# Nanobody substitutions against a LysR family transcriptional regulator

The target is a LysR family transcriptional regulator from Enterobacterales, possibly just one domain of it.

Target sequence: MLANLEVKWLYDVIALEESRSFTLAAKARNISQSSFSRRIQSLEASLGFSIFDRSANPLQLTNRGKIFVGYARNMLDDMDFSDQPY

Starting nanobody, numbered sequentially along the chain: QVQLVESGGGLVQAGASLRLSCAASGSFRSILIQEMGWYRQAPGKQRELVAAINAFTDATNYADSVKGRFTISRDRAKNMVYLQMNSLKPEDTAVYYCNFRYFRGLSLEESWGQGTQVTVSS

Co-folded model of the target and the binder:
């Protein structure tokens, strides 16, 4: 079932894309690896597709995952726009 | 804001075919489309799903009553969604609505078209 996105999922997916490691991404997000993995699984279930190809070594994005990560980055950049001094 | 316009409805005899089209327009900046579909509503009945297609996987889902007769498809470049309706029955008489579900920011939103009437006479 599709639902609203959570802000934490945007940061989670970017941390994983950048580190390509569940262990390192979980550390960057200050949560356990098991909790981090569960949050990624929840996001992917909510979207209805996998963002990461777990069979790849190193970990890779799926083609659909690249689209979502781009969306997430744009959204986070837009959120930070109002914080910049002018 | 995504705006939807349906076309292709009309009056036909049982056994005929029709093809519905849905054109999506508006700004797609900061929008991520998730699912596109067709719903229908007959007088005195609740709106029901007819067919849906997942925007990422192209996986399709059909109501049992139309399976094998109706086909949903899309044109990614033109932001168009189609419903090919074959072997039409009087029971298919309804207003058909196009629906897009999409993220705008964090929020899952929907857009609906105005509807197009399909009437199938016996």
């Amino acid at each position: 079932m599709l639902a609203n996105l959570e802000v934490k999922w945007l940061y989670d997916v970017i941390a994983l894309e950048e580190s390509r490691s569940f262990t390192l991404a979980a550390k960057a997000r200050n949560i356990s690896q098991s909790s981090f993995s569960r949050r990624i699984q929840s996001l992917e279930a909510s979207l209805g597709f996998s963002i990461f190809d777990r069979s790849a070594n190193p970990l890779q994005l799926t083609n659909r995952g690249k689209i979502f990560v781009g969306y997430a980055r744009n959204m986070l950049d837009d959120m930070d726009f109002s914080d910049q001094p002018y | 804001q995504v705006q939807l316009v349906e076309s292709g409805g009309g009056l036909v005899q049982a056994g005929a075919s029709l093809r519905l089209s849905c054109a999506a327009s508006g700004s797609f900046r900061s929008i991520l489309i998730q699912e596109m579909g067709w719903y229908r509503q007959a007088p005195g009945k609740q709106r029901e799903l007819v067919a849906a297609i997942n925007a990422f996987t192209d996986a399709t889902n059909y109501a049992d009553s139309v399976k094998g007769r109706f086909t949903i498809s899309r044109d990614r470049a033109k932001n168009m969604v189609y419903l090919q309706m074959n072997s039409l029955k009087p029971e298919d008489t309804a207003v058909y609505y196009c629906n897009f579900r999409y993220f705008r920011g964090l929020s899952l939103e929907e857009s609906w078209g105005q509807g197009t009437q399909v009437t199938v006479s016996s």

Every structure and binding effect described here is predicted by computation rather than measured.

## Trial 1: F to A at position 56, L to H at 106, S to T at 107

In the starting nanobody, our first working design, F56 in CDR2 rests against the target's F49 and R64. L106 in CDR3 nestles among the target's L5, V7, L10 and M75 and makes a backbone-to-backbone hydrogen bond with L5. S107 only grazes the target's N4.

The calculation strongly disfavors the variant, and it is dropped. No reliable pose emerges. Two large nonpolar side chains disappear together, which may explain the loss, but this trial cannot separate the substitutions.

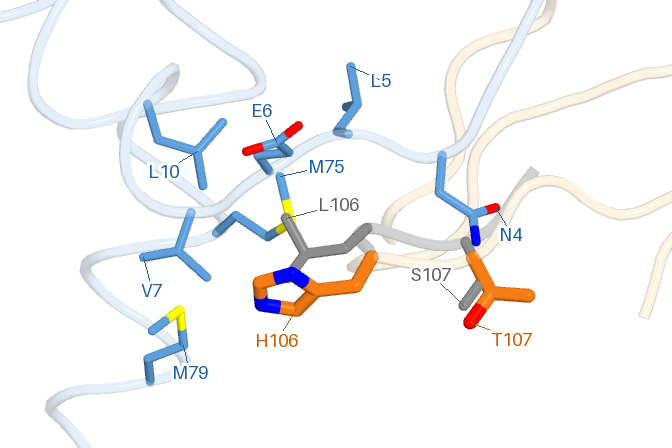
L to H at 106 and S to T at 107, overlaid on the earlier pose near target N4, L5, V7, L10 and M75, with old side chains gray, new ones orange and target residues blue. Each close-up shows one of several predicted models, with close polar atoms joined by dashes; some don't hold up in repeat predictions, and the text doesn't count them.

## Trial 2: R to M at position 101

The binder's R101, in CDR3, lies against the target's L2. Methionine offers similar length without the charge.

It underperforms in silico, so arginine stays. A nonpolar side chain might seem a natural partner for leucine, but the variant's placement is uncertain, and the contacts do not explain the result.

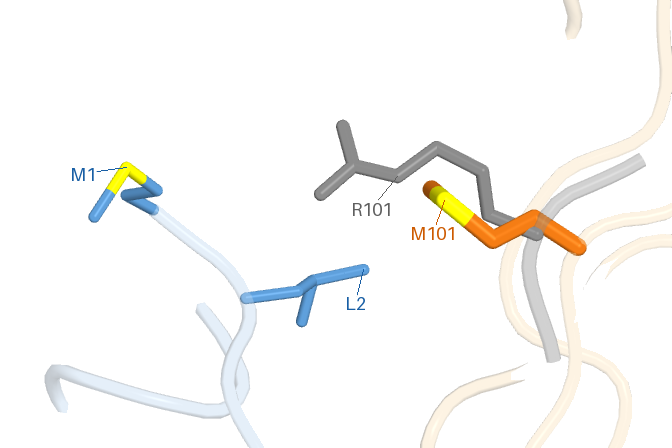
R to M at 101, beside target M1 and L2.

## Trial 3: L to M at position 106

Here the binder's L106 changes alone, presenting a flexible, unbranched side chain to the target's L5, V7, L10 and M75.

The variant is predicted to bind more weakly and is set aside. Its pose is unreliable, but since both residues are hydrophobic, the result suggests that leucine's shape matters too.

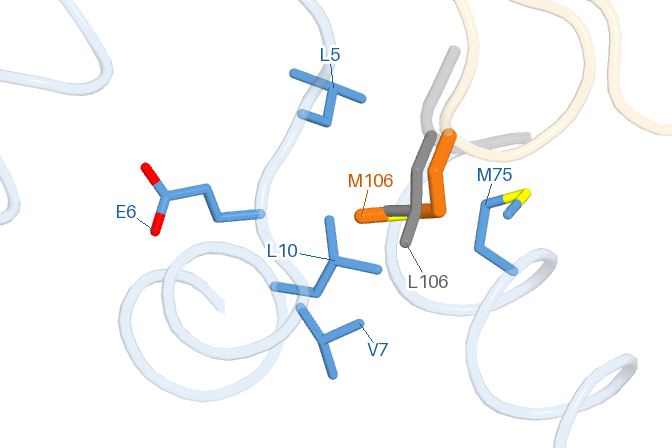
L to M at 106, with target L5, V7, L10 and M75.

## Trial 4: L to H at position 106

This substitution from trial 1 now appears by itself, at the leucine that contacts the same nonpolar target cluster.

It is predicted to be highly deleterious, again without a dependable pose, and leucine remains. A polar ring probably suits these greasy neighbors poorly. Histidine alone could therefore account for trial 1, leaving the effects of the other substitutions there unknown.

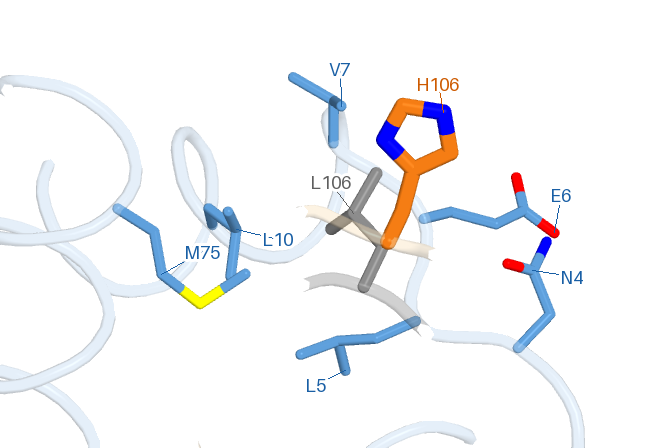
L to H at 106, near target L5, V7, L10 and M75.

## Trial 5: L to A at position 32, N to S at 54, R to Y at 104

The binder's L32, in CDR1, leans on the target's aromatic F68 and Y71. N54 in CDR2 and R104 in CDR3 only brush the target's L47 and Y71, respectively.

The combination underperforms badly in silico and is discarded. With no trustworthy pose, the cause is open. Shortening L32 is a plausible suspect, since alanine offers far less surface to the rings.

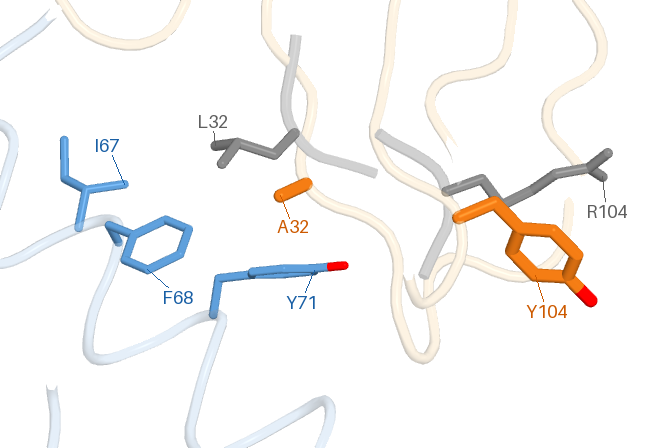
L to A at 32 and R to Y at 104, with target I67, F68 and Y71.

## Trial 6: S to N at position 30, L to S at 106

The binder's S30, in CDR1, sits at the fringe of the target's Y71 and D78, while L106 occupies the nonpolar cluster.

Binding is predicted to be much weaker, and neither substitution is kept. The variant cannot be placed with confidence. Small, polar serine would probably leave the cluster uncovered, though asparagine may contribute to the loss.

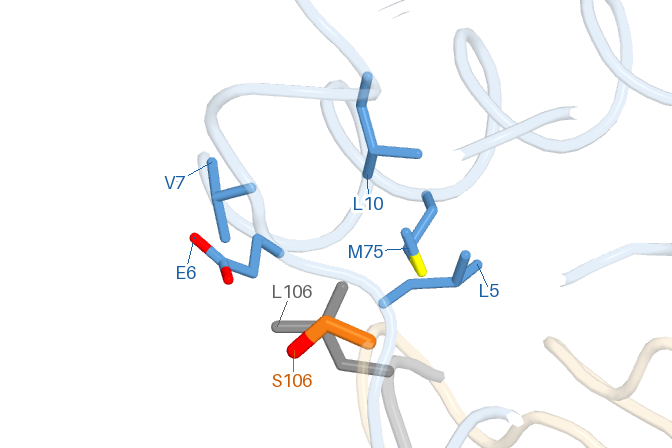
L to S at 106, with target L5, V7, L10 and M75.

## Trial 7: S to M at position 107, L to F at 108

These CDR3 residues face the start of the target chain. S107 hardly reaches the target's N4, while L108 contacts its L2 and A3 and hydrogen-bonds to N4 through the binder's backbone.

The pair is strongly favored by the calculation and enters the working design. M107 now lies against N4, and F108 preserves leucine's contacts. Elsewhere, the binder's F56 gains contact with target I67 but loses its backbone hydrogen bond to R64. The larger side chains probably cover the target's N-terminal loop better, although neither can be credited alone.

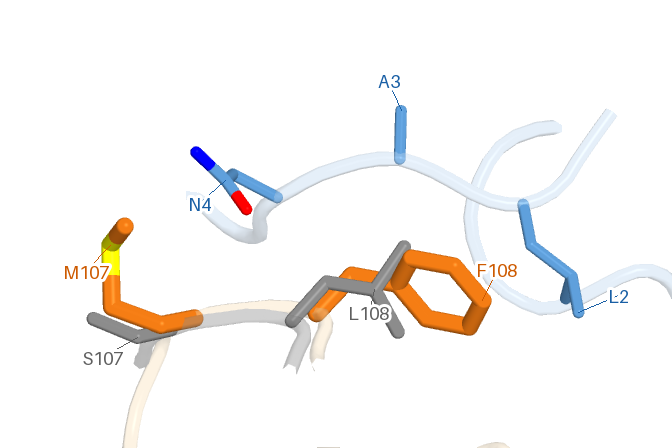
L to F at 108 and S to M at 107, beside target L2, A3 and N4.

## Trial 8: F to W at position 103

The binder's F103, in CDR3, touches the target's L5, L47 and Y71, and its backbone hydrogen-bonds to Y71.

Tryptophan outperforms phenylalanine in silico and is carried forward. W103 keeps the leucine contacts and the bond to Y71, though it no longer presses against that residue, and adds a hydrogen bond to the backbone of target A3. Meanwhile, the binder's F108 loses contact with A3, and its R29 settles against target D78. The likely advantage is the indole NH, a hydrogen-bond donor that phenylalanine lacks.

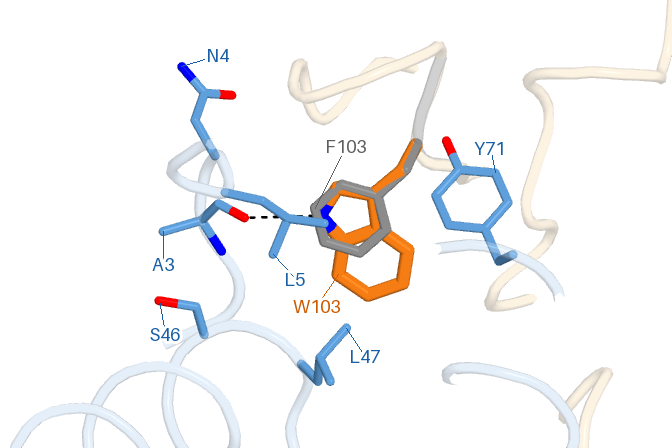
F to W at 103, among target A3, L5, L47 and Y71.

## Trial 9: L to P at position 106

The binder's L106 engages the target with both its side chain, in the nonpolar cluster, and its backbone, bonded to L5.

Proline is predicted to be severely deleterious and is not adopted. No credible pose is found. Proline has less reach, lacks a backbone NH and constrains the loop, so it could disturb both interactions.

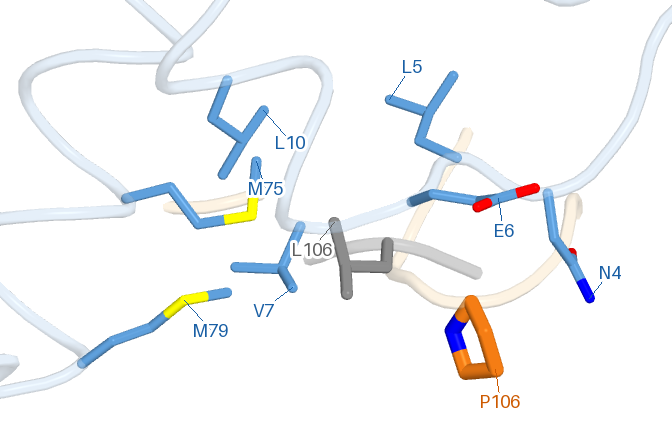
L to P at 106, overlaid on the earlier pose near target L5, V7, L10 and M75.

## Trial 10: R to Y at position 29, I to L at 31

In CDR1, the binder's R29 lies against the target's D78 and forms a salt bridge with it. I31 skims the target's Y71.

The calculation disfavors this pair, leaving the working design unchanged. Y29 still contacts D78, but through a neutral hydrogen bond, and L31 remains peripheral. The binder's W103 and F108 gain contacts with target L2 and A3, respectively. Losing the charge pairing may cost something, but so may the substitution at 31.

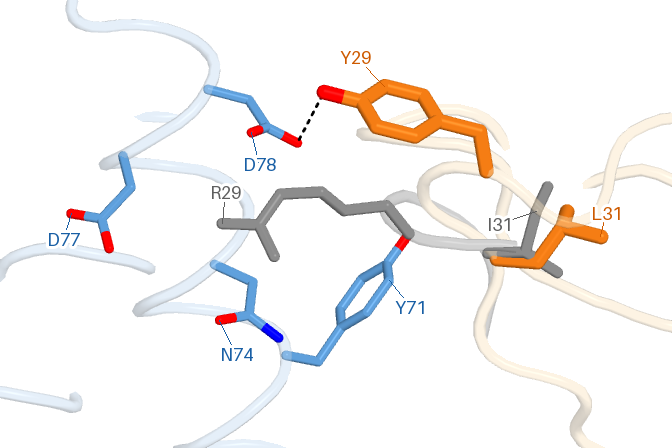
R to Y at 29 and I to L at 31, with target Y71, N74 and D78.

## Trial 11: R to W at position 29, I to P at 31

The same binder residues change: R29, paired with target D78, and I31, at the edge of target Y71.

This combination is predicted to be neutral and is not carried forward. W29 spreads over the target's M75, D78 and M79, while P31 stays marginal. The binder's F108 regains target A3, and its S30 loses a backbone hydrogen bond to Y71. The salt bridge thus appears dispensable, perhaps because broad nonpolar contact compensates.

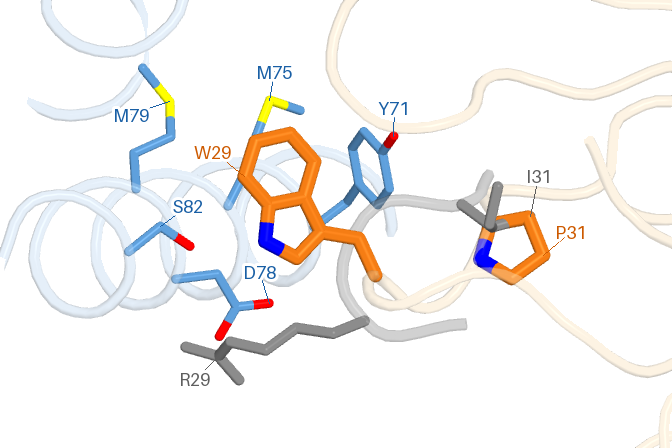
R to W at 29 and I to P at 31, with the old binder overlaid on the new pose near target Y71, M75, D78 and M79.

## Trial 12: R to H at position 29, S to V at 30, L to Y at 106

In the working design, R29 and S30 both engage the target's D78, by salt bridge and hydrogen bond respectively, and S30's backbone bonds to target Y71. L106 sits in its usual cluster.

The variant is predicted to bind far more weakly and is dropped. H29 hydrogen-bonds to D78, and V30 trades that partner for target M75. Y106 keeps leucine's contacts and extends to target E6 and M79, while the binder's F56 loses I67. Touching more residues does not guarantee a better fit: tyrosine may be too bulky or polar here, though the CDR1 substitutions could share the blame.

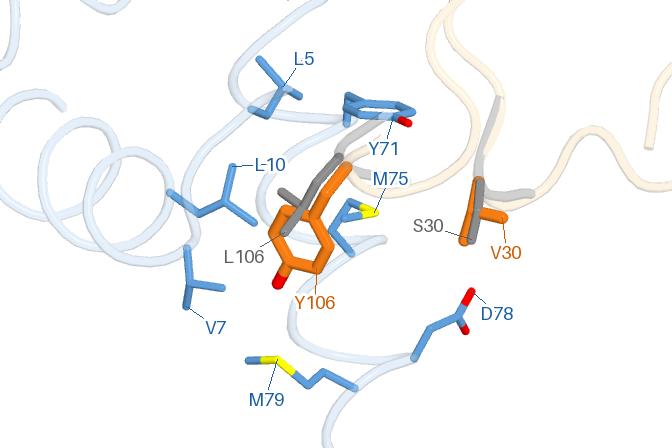
L to Y at 106 and S to V at 30, with target L5, V7, L10, Y71, M75 and D78.

## Trial 13: I to L at position 31, T to S at 57, G to M at 105

The binder's I31 grazes target Y71, T57 in CDR2 rests on target R64, and G105 in CDR3 hydrogen-bonds to Y71 through its backbone.

Together the substitutions underperform in silico, and none is retained. L31 remains marginal, and S57 nearly loses R64. M105 reaches target M75, but the backbone bonds to Y71 from binder positions 30, 103 and 105 all vanish. New contacts elsewhere, including binder R29 with target N74, apparently do not compensate. Glycine may permit a loop shape that serves Y71, although it is not tested alone.

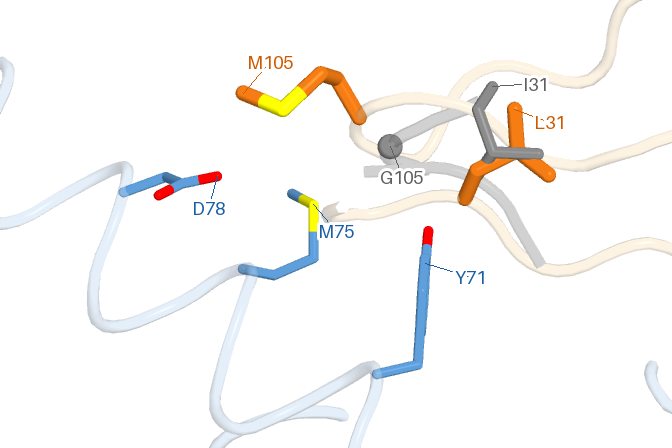
G to M at 105 and I to L at 31, near target Y71, M75 and D78.

## Trial 14: Q to R at position 34

The binder's Q34, in CDR1, contacts the target's L2.

Arginine is heavily disfavored by the calculation, so glutamine stays. R34 keeps the L2 contact and adds a hydrogen bond to the backbone of target L47, while the binder's R29 lies less closely against D78. These contacts do not explain so large a loss. One possibility is the cost of burying a positive charge without an acidic partner.

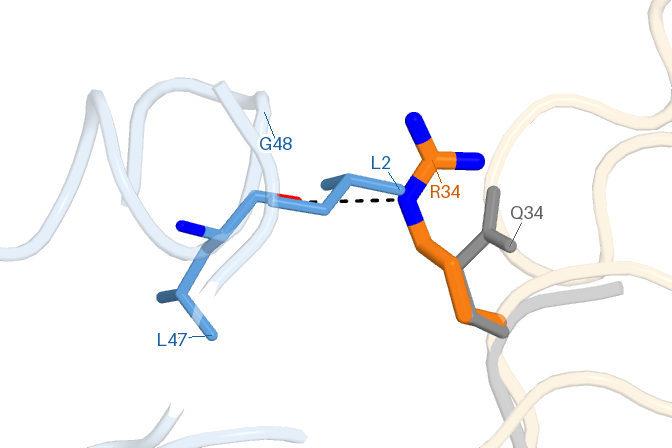
Q to R at 34, with target L2, L47 and G48.

## Trial 15: R to K at position 29, S to L at 30, R to K at 104

The binder's R29 and S30 make polar contacts with target D78, and S30's backbone bonds to target Y71, which R104 only brushes.

The set is predicted to be beneficial and joins the working design. K29 preserves the salt bridge, and K104 stays peripheral. L30 gives up serine's hydrogen bond to D78 but keeps the backbone bond and lies across the target's N74, M75 and D78. Better coverage of this helix is a plausible reason, though leucine's contribution is not isolated.

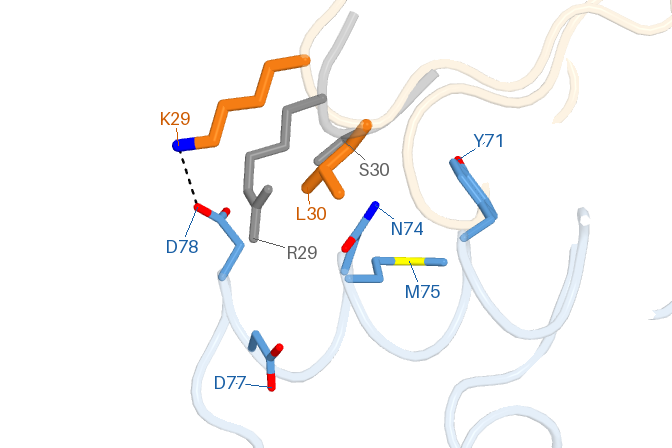
S to L at 30 and R to K at 29, beside target Y71, N74, M75 and D78.

## Trial 16: K to R at position 104

This substitution restores the binder's original residue where K104 skims target Y71.

The calculation finds essentially no difference, and lysine remains. Arginine makes equally little contact, suggesting that the gain in trial 15 comes from position 29, position 30 or both.

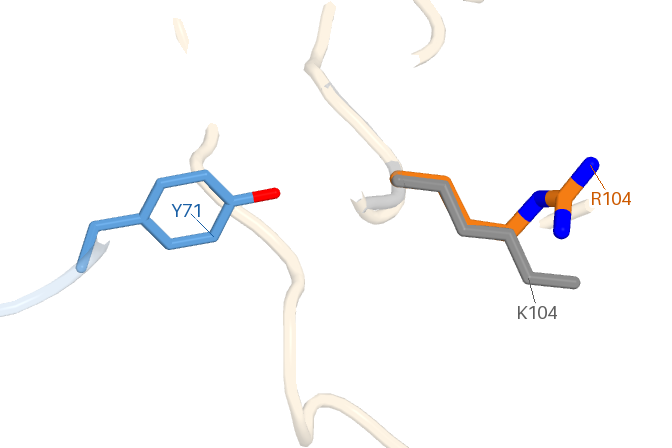
K to R at 104, near target Y71.

## Trial 17: T to P at position 57, L to S at 106

The binder's T57 touches target R64, and L106 contacts target L5, V7, L10 and M75.

The variant greatly underperforms in silico and is discarded, with no convincing pose. As in trial 6, serine probably cannot replace leucine's nonpolar surface, although proline could also distort CDR2.

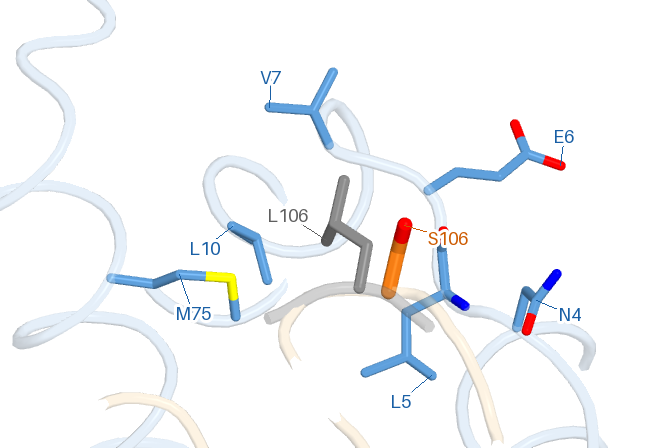
L to S at 106, overlaid on the earlier pose near target L5, V7, L10 and M75.

## The final design

The best design overall is the one from trial 15, carrying K29, L30, W103, K104, M107 and F108. It is predicted to bind far more tightly than the starting nanobody, with a confidently modelled interface.

Final sequence: QVQLVESGGGLVQAGASLRLSCAASGSFKLILIQEMGWYRQAPGKQRELVAAINAFTDATNYADSVKGRFTISRDRAKNMVYLQMNSLKPEDTAVYYCNFRYWKGLMFEESWGQGTQVTVSS

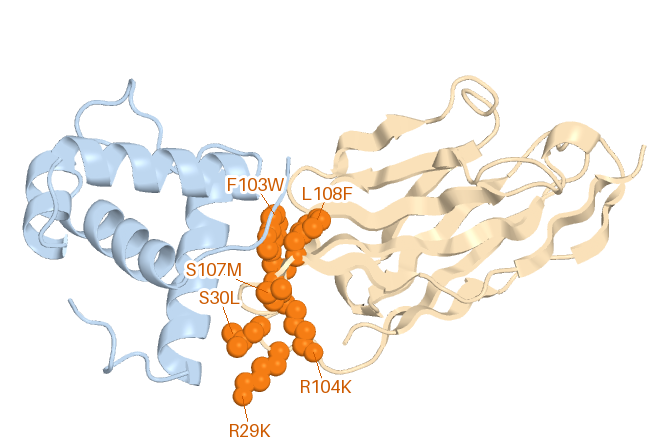
The whole final complex, with the target pale blue, the binder pale orange and side chains that differ from the start as orange spheres.

## What this target wants from a binder

The predictions favor a CDR3 that spans the target's N-terminal loop and nearby helices. Binder position 106 prefers leucine, whose branched, nonpolar side chain meets target L5, V7, L10 and M75 while its backbone bonds to L5. At binder position 103, tryptophan supplies both an aromatic surface and a hydrogen bond to target A3. Binder M107 and F108 are favored as a pair along target L2, A3 and N4.

On the helix bearing target Y71 and D78, the favored design combines a positive side chain at binder position 29, leucines at 30 and 32, and backbone bonds to Y71 from 30, 103 and G105. The charge at 29 appears negotiable, and 104 accepts lysine or arginine. In CDR2, the binder retains F56 against target F49, R64 and I67, and T57 against R64, though neither is tested alone.

The calculations argue most consistently against replacing the binder's L106. They also disfavor arginine at 34 and methionine at 101, and suggest caution with changes that shrink L32 or disturb the backbone bonds to target Y71.